Any binder to this site on the photosystem I assembly protein Ycf3 from Microcystis aeruginosa faced a mixed chemical problem. The largely helical surface offered aromatic and aliphatic side chains that could be buried, but among them lay amides and charged groups, which are costly to take out of water unless they are given a partner.

The target sequence was: MAYLNRGVLYYHQQQEPDLALSDYNQAININPREAQAYANRGVLYYYRQEREKAIRDLRQAAELFRQQGDAFYEEIMKVLRELGAV

The starting design, a minibinder of 64 residues, was: SGKAMKDMTREEQIREYKKPLRFSQRMYRRVVAAGKSPRNKILAKLYLALIRDDKKLIKALEAQ

Here is the predicted structure of the unmutated complex.
């Protein structure tokens, strides 16, 4: 089960990328194996043009989804290949 | 003031998963509106993937 807890809730209501980043950081701090939090943060880092941080997070999300048998792994891997990161 | 997902009711869990879904939908619209650069095409694919995954999870919770 994914652990995106209530800290993420309040900051997302403001709809700002910087607040969403803070929410994902907190979600990862609470559950360092939450694949979706790494995926969300990686995508946001890519939006912010922080390529190295984006790739690091997307790789972590892919590995966690792979371990969980989650098909989302394949979608992330497609993008990582397009970025030349695999 | 956070609550672990395992301690939430199903309705509370659905509300929680809808929040990142709504954010991803807003970001998708922003990225599409910004134009079709190579960067924006990748971002659009990524946000669509996040949206699909969140909807799948919410649908599974709703079916219980």
């Amino acid at each position: 089960m994914a652990y995106l807890n209530r800290g993420v809730l309040y900051y997302h209501q403001q709809q700002e990328p910087d607040l969403a980043l803070s929410d994902y950081n907190q979600a990862i701090n609470i559950n360092p194996r939450e694949a979706q939090a790494y995926a969300n943060r990686g995508v946001l880092y890519y939006y912010r043009q922080e390529r190295e941080k984006a790739i690091r997070d997307l790789r972590q999300a892919a590995e966690l989804f792979r371990q969980q048998g989650d098909a989302f792994y394949e979608e992330i891997m497609k993008v990582l290949r397009e970025l030349g990161a695999v | 003031s956070g609550k672990a997902m395992k301690d939430m009711t199903r309705e509370e869990q659905i509300r929680e998963y809808k929040k990142p879904l709504r954010f991803s939908q807003r970001m998708y619209r922003r990225v599409v509106a910004a134009g079709k650069s190579p960067r924006n095409k990748i971002l659009a694919k990524l946000y669509l993937a996040l949206i699909r995954d969140d909807k799948k999870l919410i649908k599974a919770l709703e079916a219980q």

All structures and binding effects described here were computed, and none was measured. The design met the target with two helices, the second supplying most of the contacts. Each mutant was made from the parent, meaning the best design up to that point. Substituted residues always belonged to the binder, and their partners to the target.

Lys45 to Asn replaced a second-helix residue that formed a salt bridge with the target's Glu82. The prediction was that this mutant should bind less tightly than the parent. It could not be placed reliably on the target, but a short, neutral amide would presumably have lacked both the reach and the charge for that pairing.

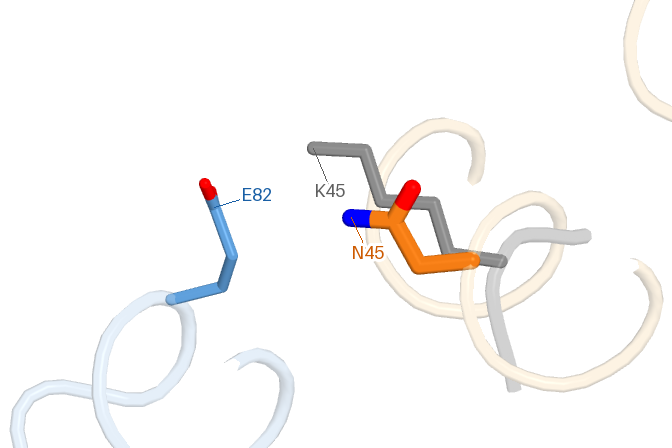
Lys45 to Asn beside the target's Glu82, with the old side chain in gray, the new one in orange and the target in blue. Only one of the repeated predictions is pictured each time, with dashes for its possible hydrogen bonds; the text goes by what most predictions agree on, which may be fewer bonds.

Pro38 to Arg changed a residue near the start of the second helix that had no consistent partner. On this prediction, the substitution would make binding stronger, and it was carried forward. Arg38 only grazed Glu82, while elsewhere the binder's Asp54 gained a hydrogen bond to Gln36 and its Ala60 settled against Tyr3. A positive charge near the glutamate may have helped, although so light a contact hardly explained the whole gain.

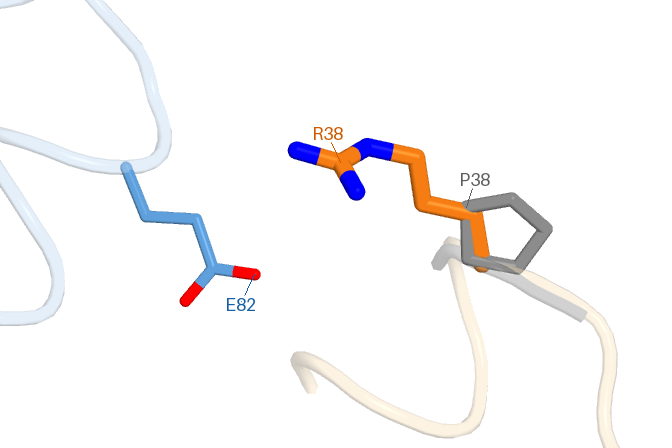
Pro38 to Arg, shown with the target's Glu82.

Leu61 to Met altered the far end of that helix, where the leucine rested on Tyr3. This likely made the design a looser binder than its parent. The methionine found no lasting contact, and the binder's Leu57 and Ala60 also left Tyr3, suggesting that the more flexible side chain held this end less well.

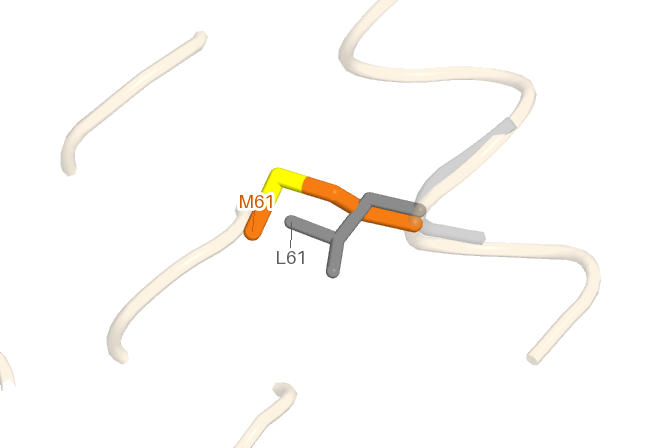
Leu61 to Met, with the old binder laid onto the new pose and no target residue near enough to draw.

Phe23 to Leu exchanged a first-helix ring that lay against Pro17, Ala20 and Leu44. By the calculation, this mutant should bind far less tightly than the parent. No dependable binding geometry emerged. Leucine is also hydrophobic, so the loss pointed to the size or flat shape of the ring.

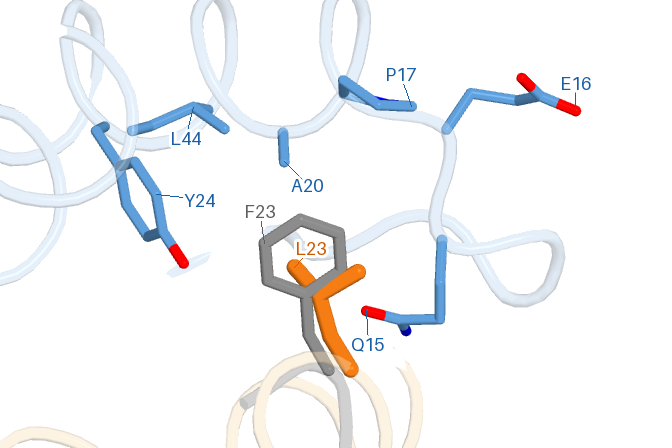
Phe23 to Leu, laid onto the parent's pose among target residues including Pro17, Ala20 and Leu44.

Arg38 to Leu revisited the position that brushed Glu82. The substitution was predicted to make binding much weaker, and the mutant's placement was uncertain. A nonpolar group had little to offer a carboxylate, though the small original contact did not account for so large an effect.

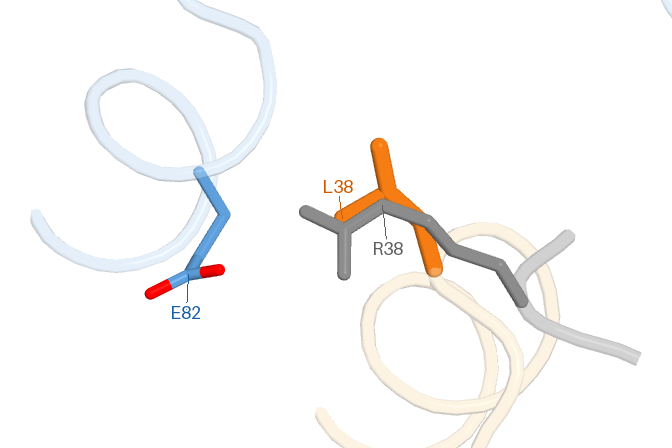
Arg38 to Leu near the target's Glu82.

Arg30 to Gly removed a first-helix side chain that made only glancing contact with the target's Pro17 and Tyr47. This likely produced a much looser binder, for which no reliable complex was obtained. Since glycine favors helices poorly, the damage may have been to the binder's own structure.

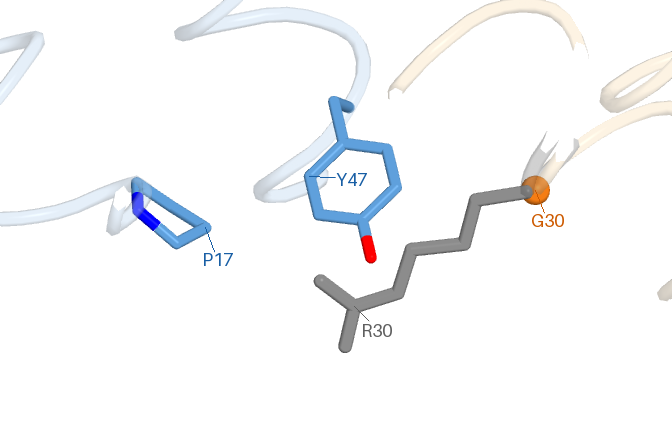
Arg30 to Gly, laid onto the parent's pose with the target's Pro17 and Tyr47.

Leu43 to Val shortened a second-helix residue that nestled against the target's Tyr46 and Tyr47. According to the model, this mutant should bind far less tightly than the parent. Its position on the target was unresolved. Valine probably could not reach across both rings, and its branching near the backbone is less suited to a helix.

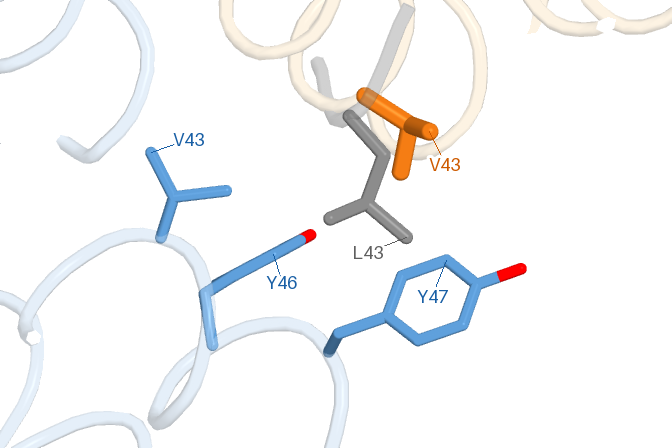
Leu43 to Val with the target's Val43, Tyr46 and Tyr47.

Arg39 to Ser replaced a second-helix side chain that lay along Gln49 and hydrogen-bonded to the backbone of the target's Tyr47. On this prediction, binding would become much weaker. The mutant had no well-defined pose, and serine was plausibly too small to maintain either contact.

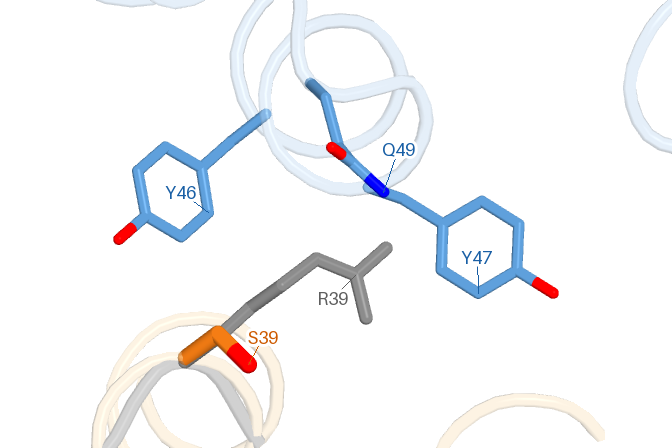
Arg39 to Ser, laid onto the parent's pose beside the target's Tyr46, Tyr47 and Gln49.

Arg39 to Val put a nonpolar group in place of that same hydrogen-bonding arginine. This likely gave a looser binder than the parent, though the penalty was smaller than with serine. The placement was again uncertain. Valine could offer no side-chain hydrogen bond, but its extra bulk may have preserved a little packing.

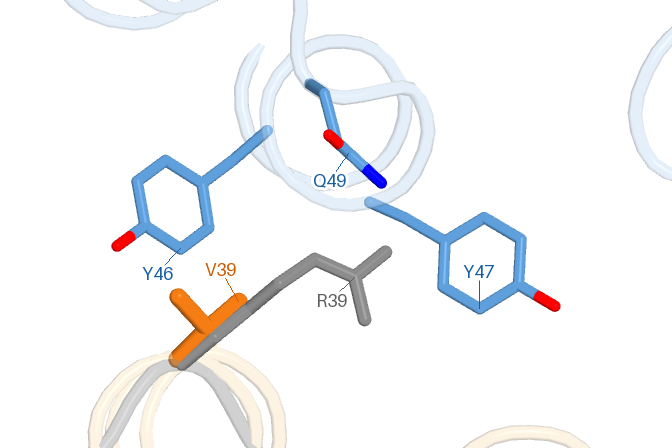
Arg39 to Val, laid onto the parent's pose beside the target's Tyr46, Tyr47 and Gln49.

Leu50 to Pro changed the middle of the second helix, where leucine fitted against the target's Ala39, Asn40, Val43 and Phe72. This mutant should, by prediction, bind far less tightly than the parent. No trustworthy pose was found. Proline lacks the backbone hydrogen that a helix needs, so it probably distorted the helix as well as removing a hydrophobic contact.

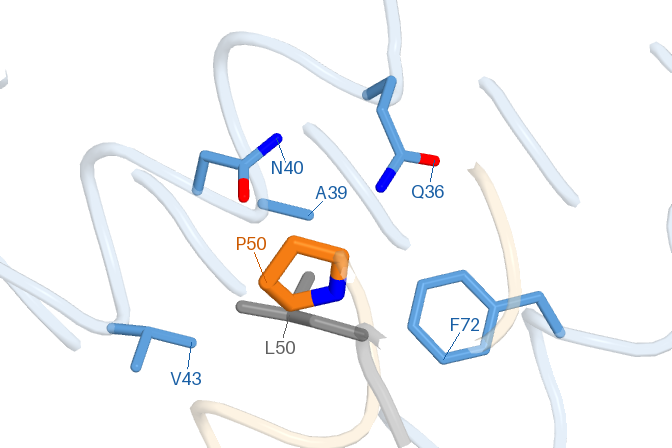
Leu50 to Pro, laid onto the parent's pose with target residues including Asn40, Val43 and Phe72.

Asp53 to Arg reversed the charge of a second-helix residue that touched Phe72 and sat close to the similarly charged Asp70. On this prediction, binding would become much stronger, and the mutant became the parent. Arg53 formed a salt bridge with Asp70, hydrogen-bonded to Gln36 and lay against Phe65 and Phe72, while the binder's Arg39 gained contact with Tyr46. Turning repulsion into attraction, with a long side chain able to cover the rings, apparently outweighed the proximity of the target's Arg6. It also seemed to compensate for the binder's Leu50 leaving Ala39, Asp54 leaving Gln36 and Ala60 leaving Tyr3.

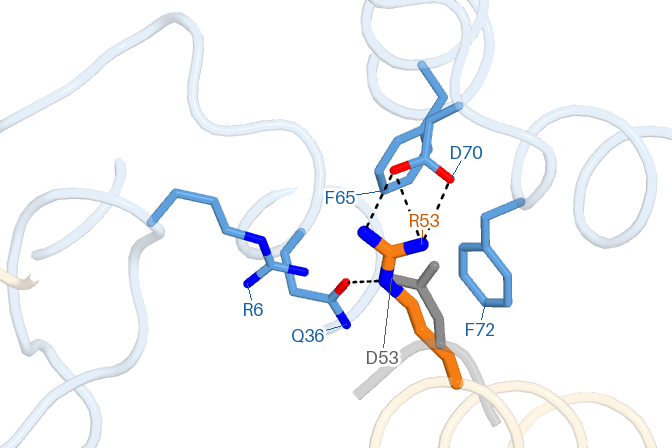
Asp53 to Arg among the target's Arg6, Gln36, Phe65, Asp70 and Phe72.

Pro20 to Ser replaced a first-helix proline that rested on Tyr11. This likely made the design a much tighter binder, and it too was carried forward. Ser20 itself scarcely reached the target's Asn40, but the binder shifted on the surface. Its Phe23 now lay against Glu16, and its Arg26 traded a hydrogen bond to the backbone of Gln14 for a salt bridge with Glu16. Removing the proline may have let the helix seat itself better.

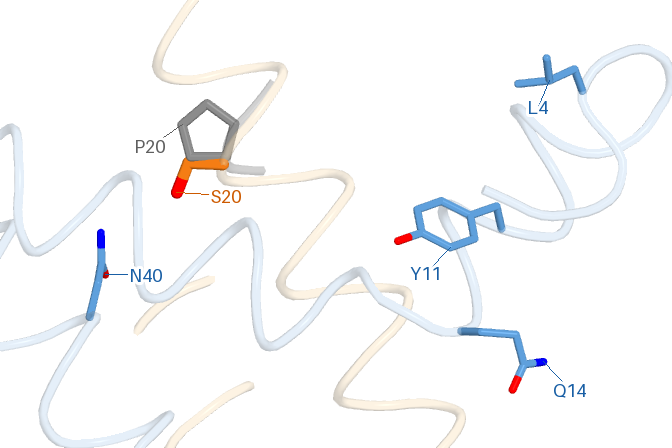
Pro20 to Ser with the target's Leu4, Tyr11, Gln14 and Asn40.

Arg39 to Asp reversed the charge of a residue that by then touched the target's Tyr46 and Gln49 and bonded to the backbone of its Tyr47. The model indicated that this mutant should bind about as well as the parent, which was retained. Asp39 packed against Tyr46 and hydrogen-bonded to it, and the binder's Asp54 regained Gln36. These contacts may have offset those lost, so a positive charge seemed dispensable here. Serine and valine had been tried in an earlier parent, which limited the comparison.

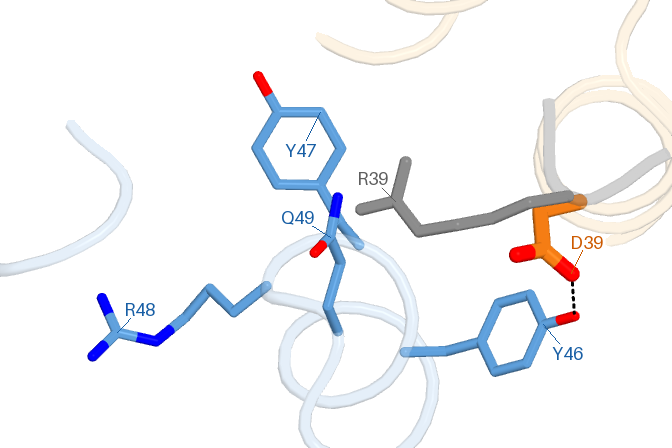
Arg39 to Asp beside the target's Tyr46, Tyr47, Arg48 and Gln49.

Phe23 to Met substituted a flexible chain for the ring now lying on Glu16, Pro17 and Ala20. Binding was predicted to become much weaker. The methionine kept no stable contact, the binder moved, and its Arg26 and Arg30 both lost their salt bridges to Glu16. The ring thus appeared to hold its neighbors in position.

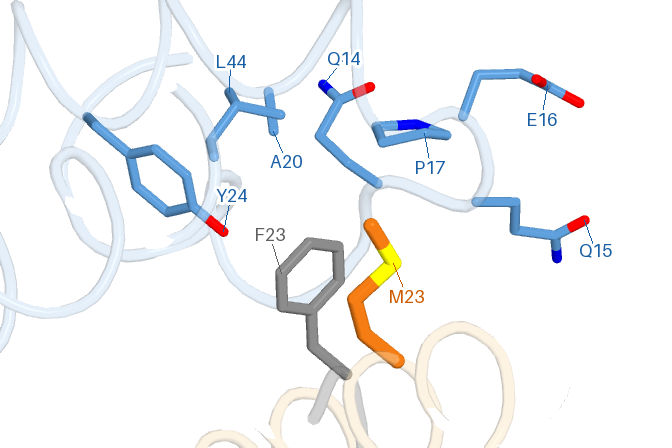
Phe23 to Met with target residues including Glu16, Pro17 and Ala20.

Leu50 to Arg introduced a charge where leucine contacted the target's Val43 and Phe72. This likely yielded a much looser binder than the parent. Arg50 hydrogen-bonded to the target's Asn40, but the pose changed, and although the binder's Arg39 gained packing against Tyr47, its Phe23 came away from Glu16, Pro17 and Ala20. A long, charged group seemed a poor fit for this nonpolar spot.

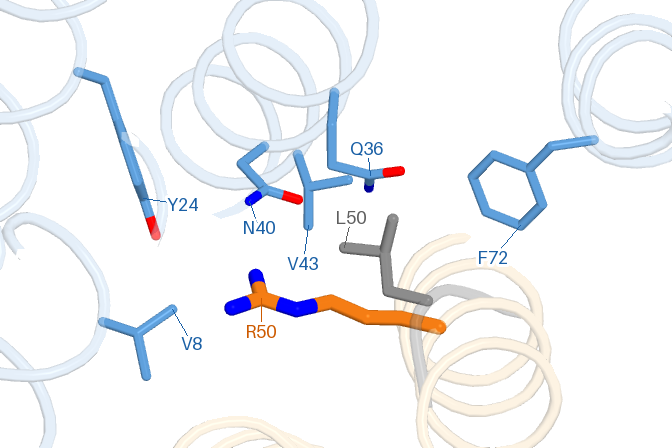
Leu50 to Arg with target residues including Asn40, Val43 and Phe72.

Phe23 to His placed a smaller, polar ring at the position that covered Glu16, Pro17 and Ala20. This mutant should, in the model, bind less tightly than the parent, though the loss was milder than with leucine or methionine. His23 touched and hydrogen-bonded to Glu16 but no longer covered Pro17 or Ala20, and the binder's Ala4 gained contact with Asn31. A flat ring may have preserved part of the fit without replacing the nonpolar surface of phenylalanine.

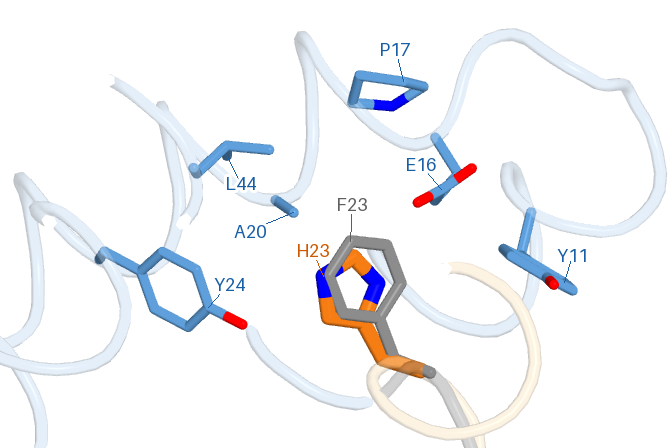
Phe23 to His with target residues including Glu16, Pro17 and Ala20.

The best design overall combined Pro38 to Arg, Asp53 to Arg and Pro20 to Ser. It was predicted to bind far more tightly than the starting design, and its interface was modelled with confidence.

Its sequence was: SGKAMKDMTREEQIREYKKSLRFSQRMYRRVVAAGKSRRNKILAKLYLALIRRDKKLIKALEAQ

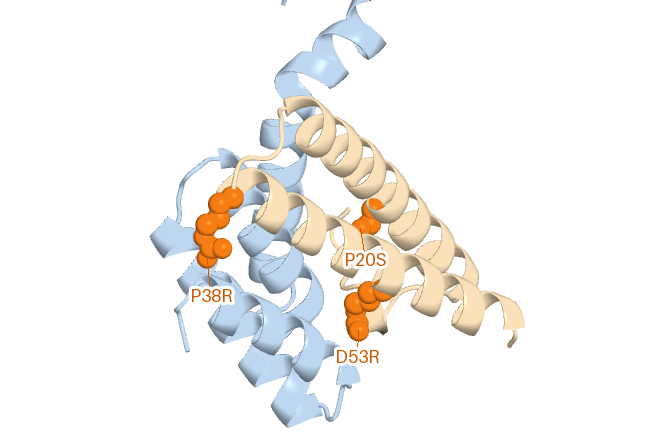
The final complex, with the target in pale blue, the binder in pale orange and the side chains that differ from the start as orange spheres.

Taken together, the predictions favored a hydrophobic center ringed by matched charges. The center called for phenylalanine at binder position 23, over the target's Pro17 and Ala20, leucine at 43 against its Tyr46 and Tyr47, and leucine at 50 against its Val43 and Phe72. The binder's Met27, Val31, Ile42, Leu46, Tyr47 and Ala49 added packing but were never varied. Around this center, the target's acidic residues were best met by basic ones: Arg53 at Asp70, Lys45 and Arg38 near Glu82, Arg26 and Arg30 at Glu16, and Arg52 at Glu75, although Arg26 and Arg52 went untested. Position 39 accepted arginine or aspartate, each able to pack and hydrogen-bond at the tyrosines, while serine was preferred to proline at 20 and leucine to methionine at 61. The predictions argued against a negative charge facing Asp70, smaller or non-aromatic replacements for Phe23, a shorter side chain at 43, a positive charge at 50, leucine at 38, and glycine or proline within the contacting helices.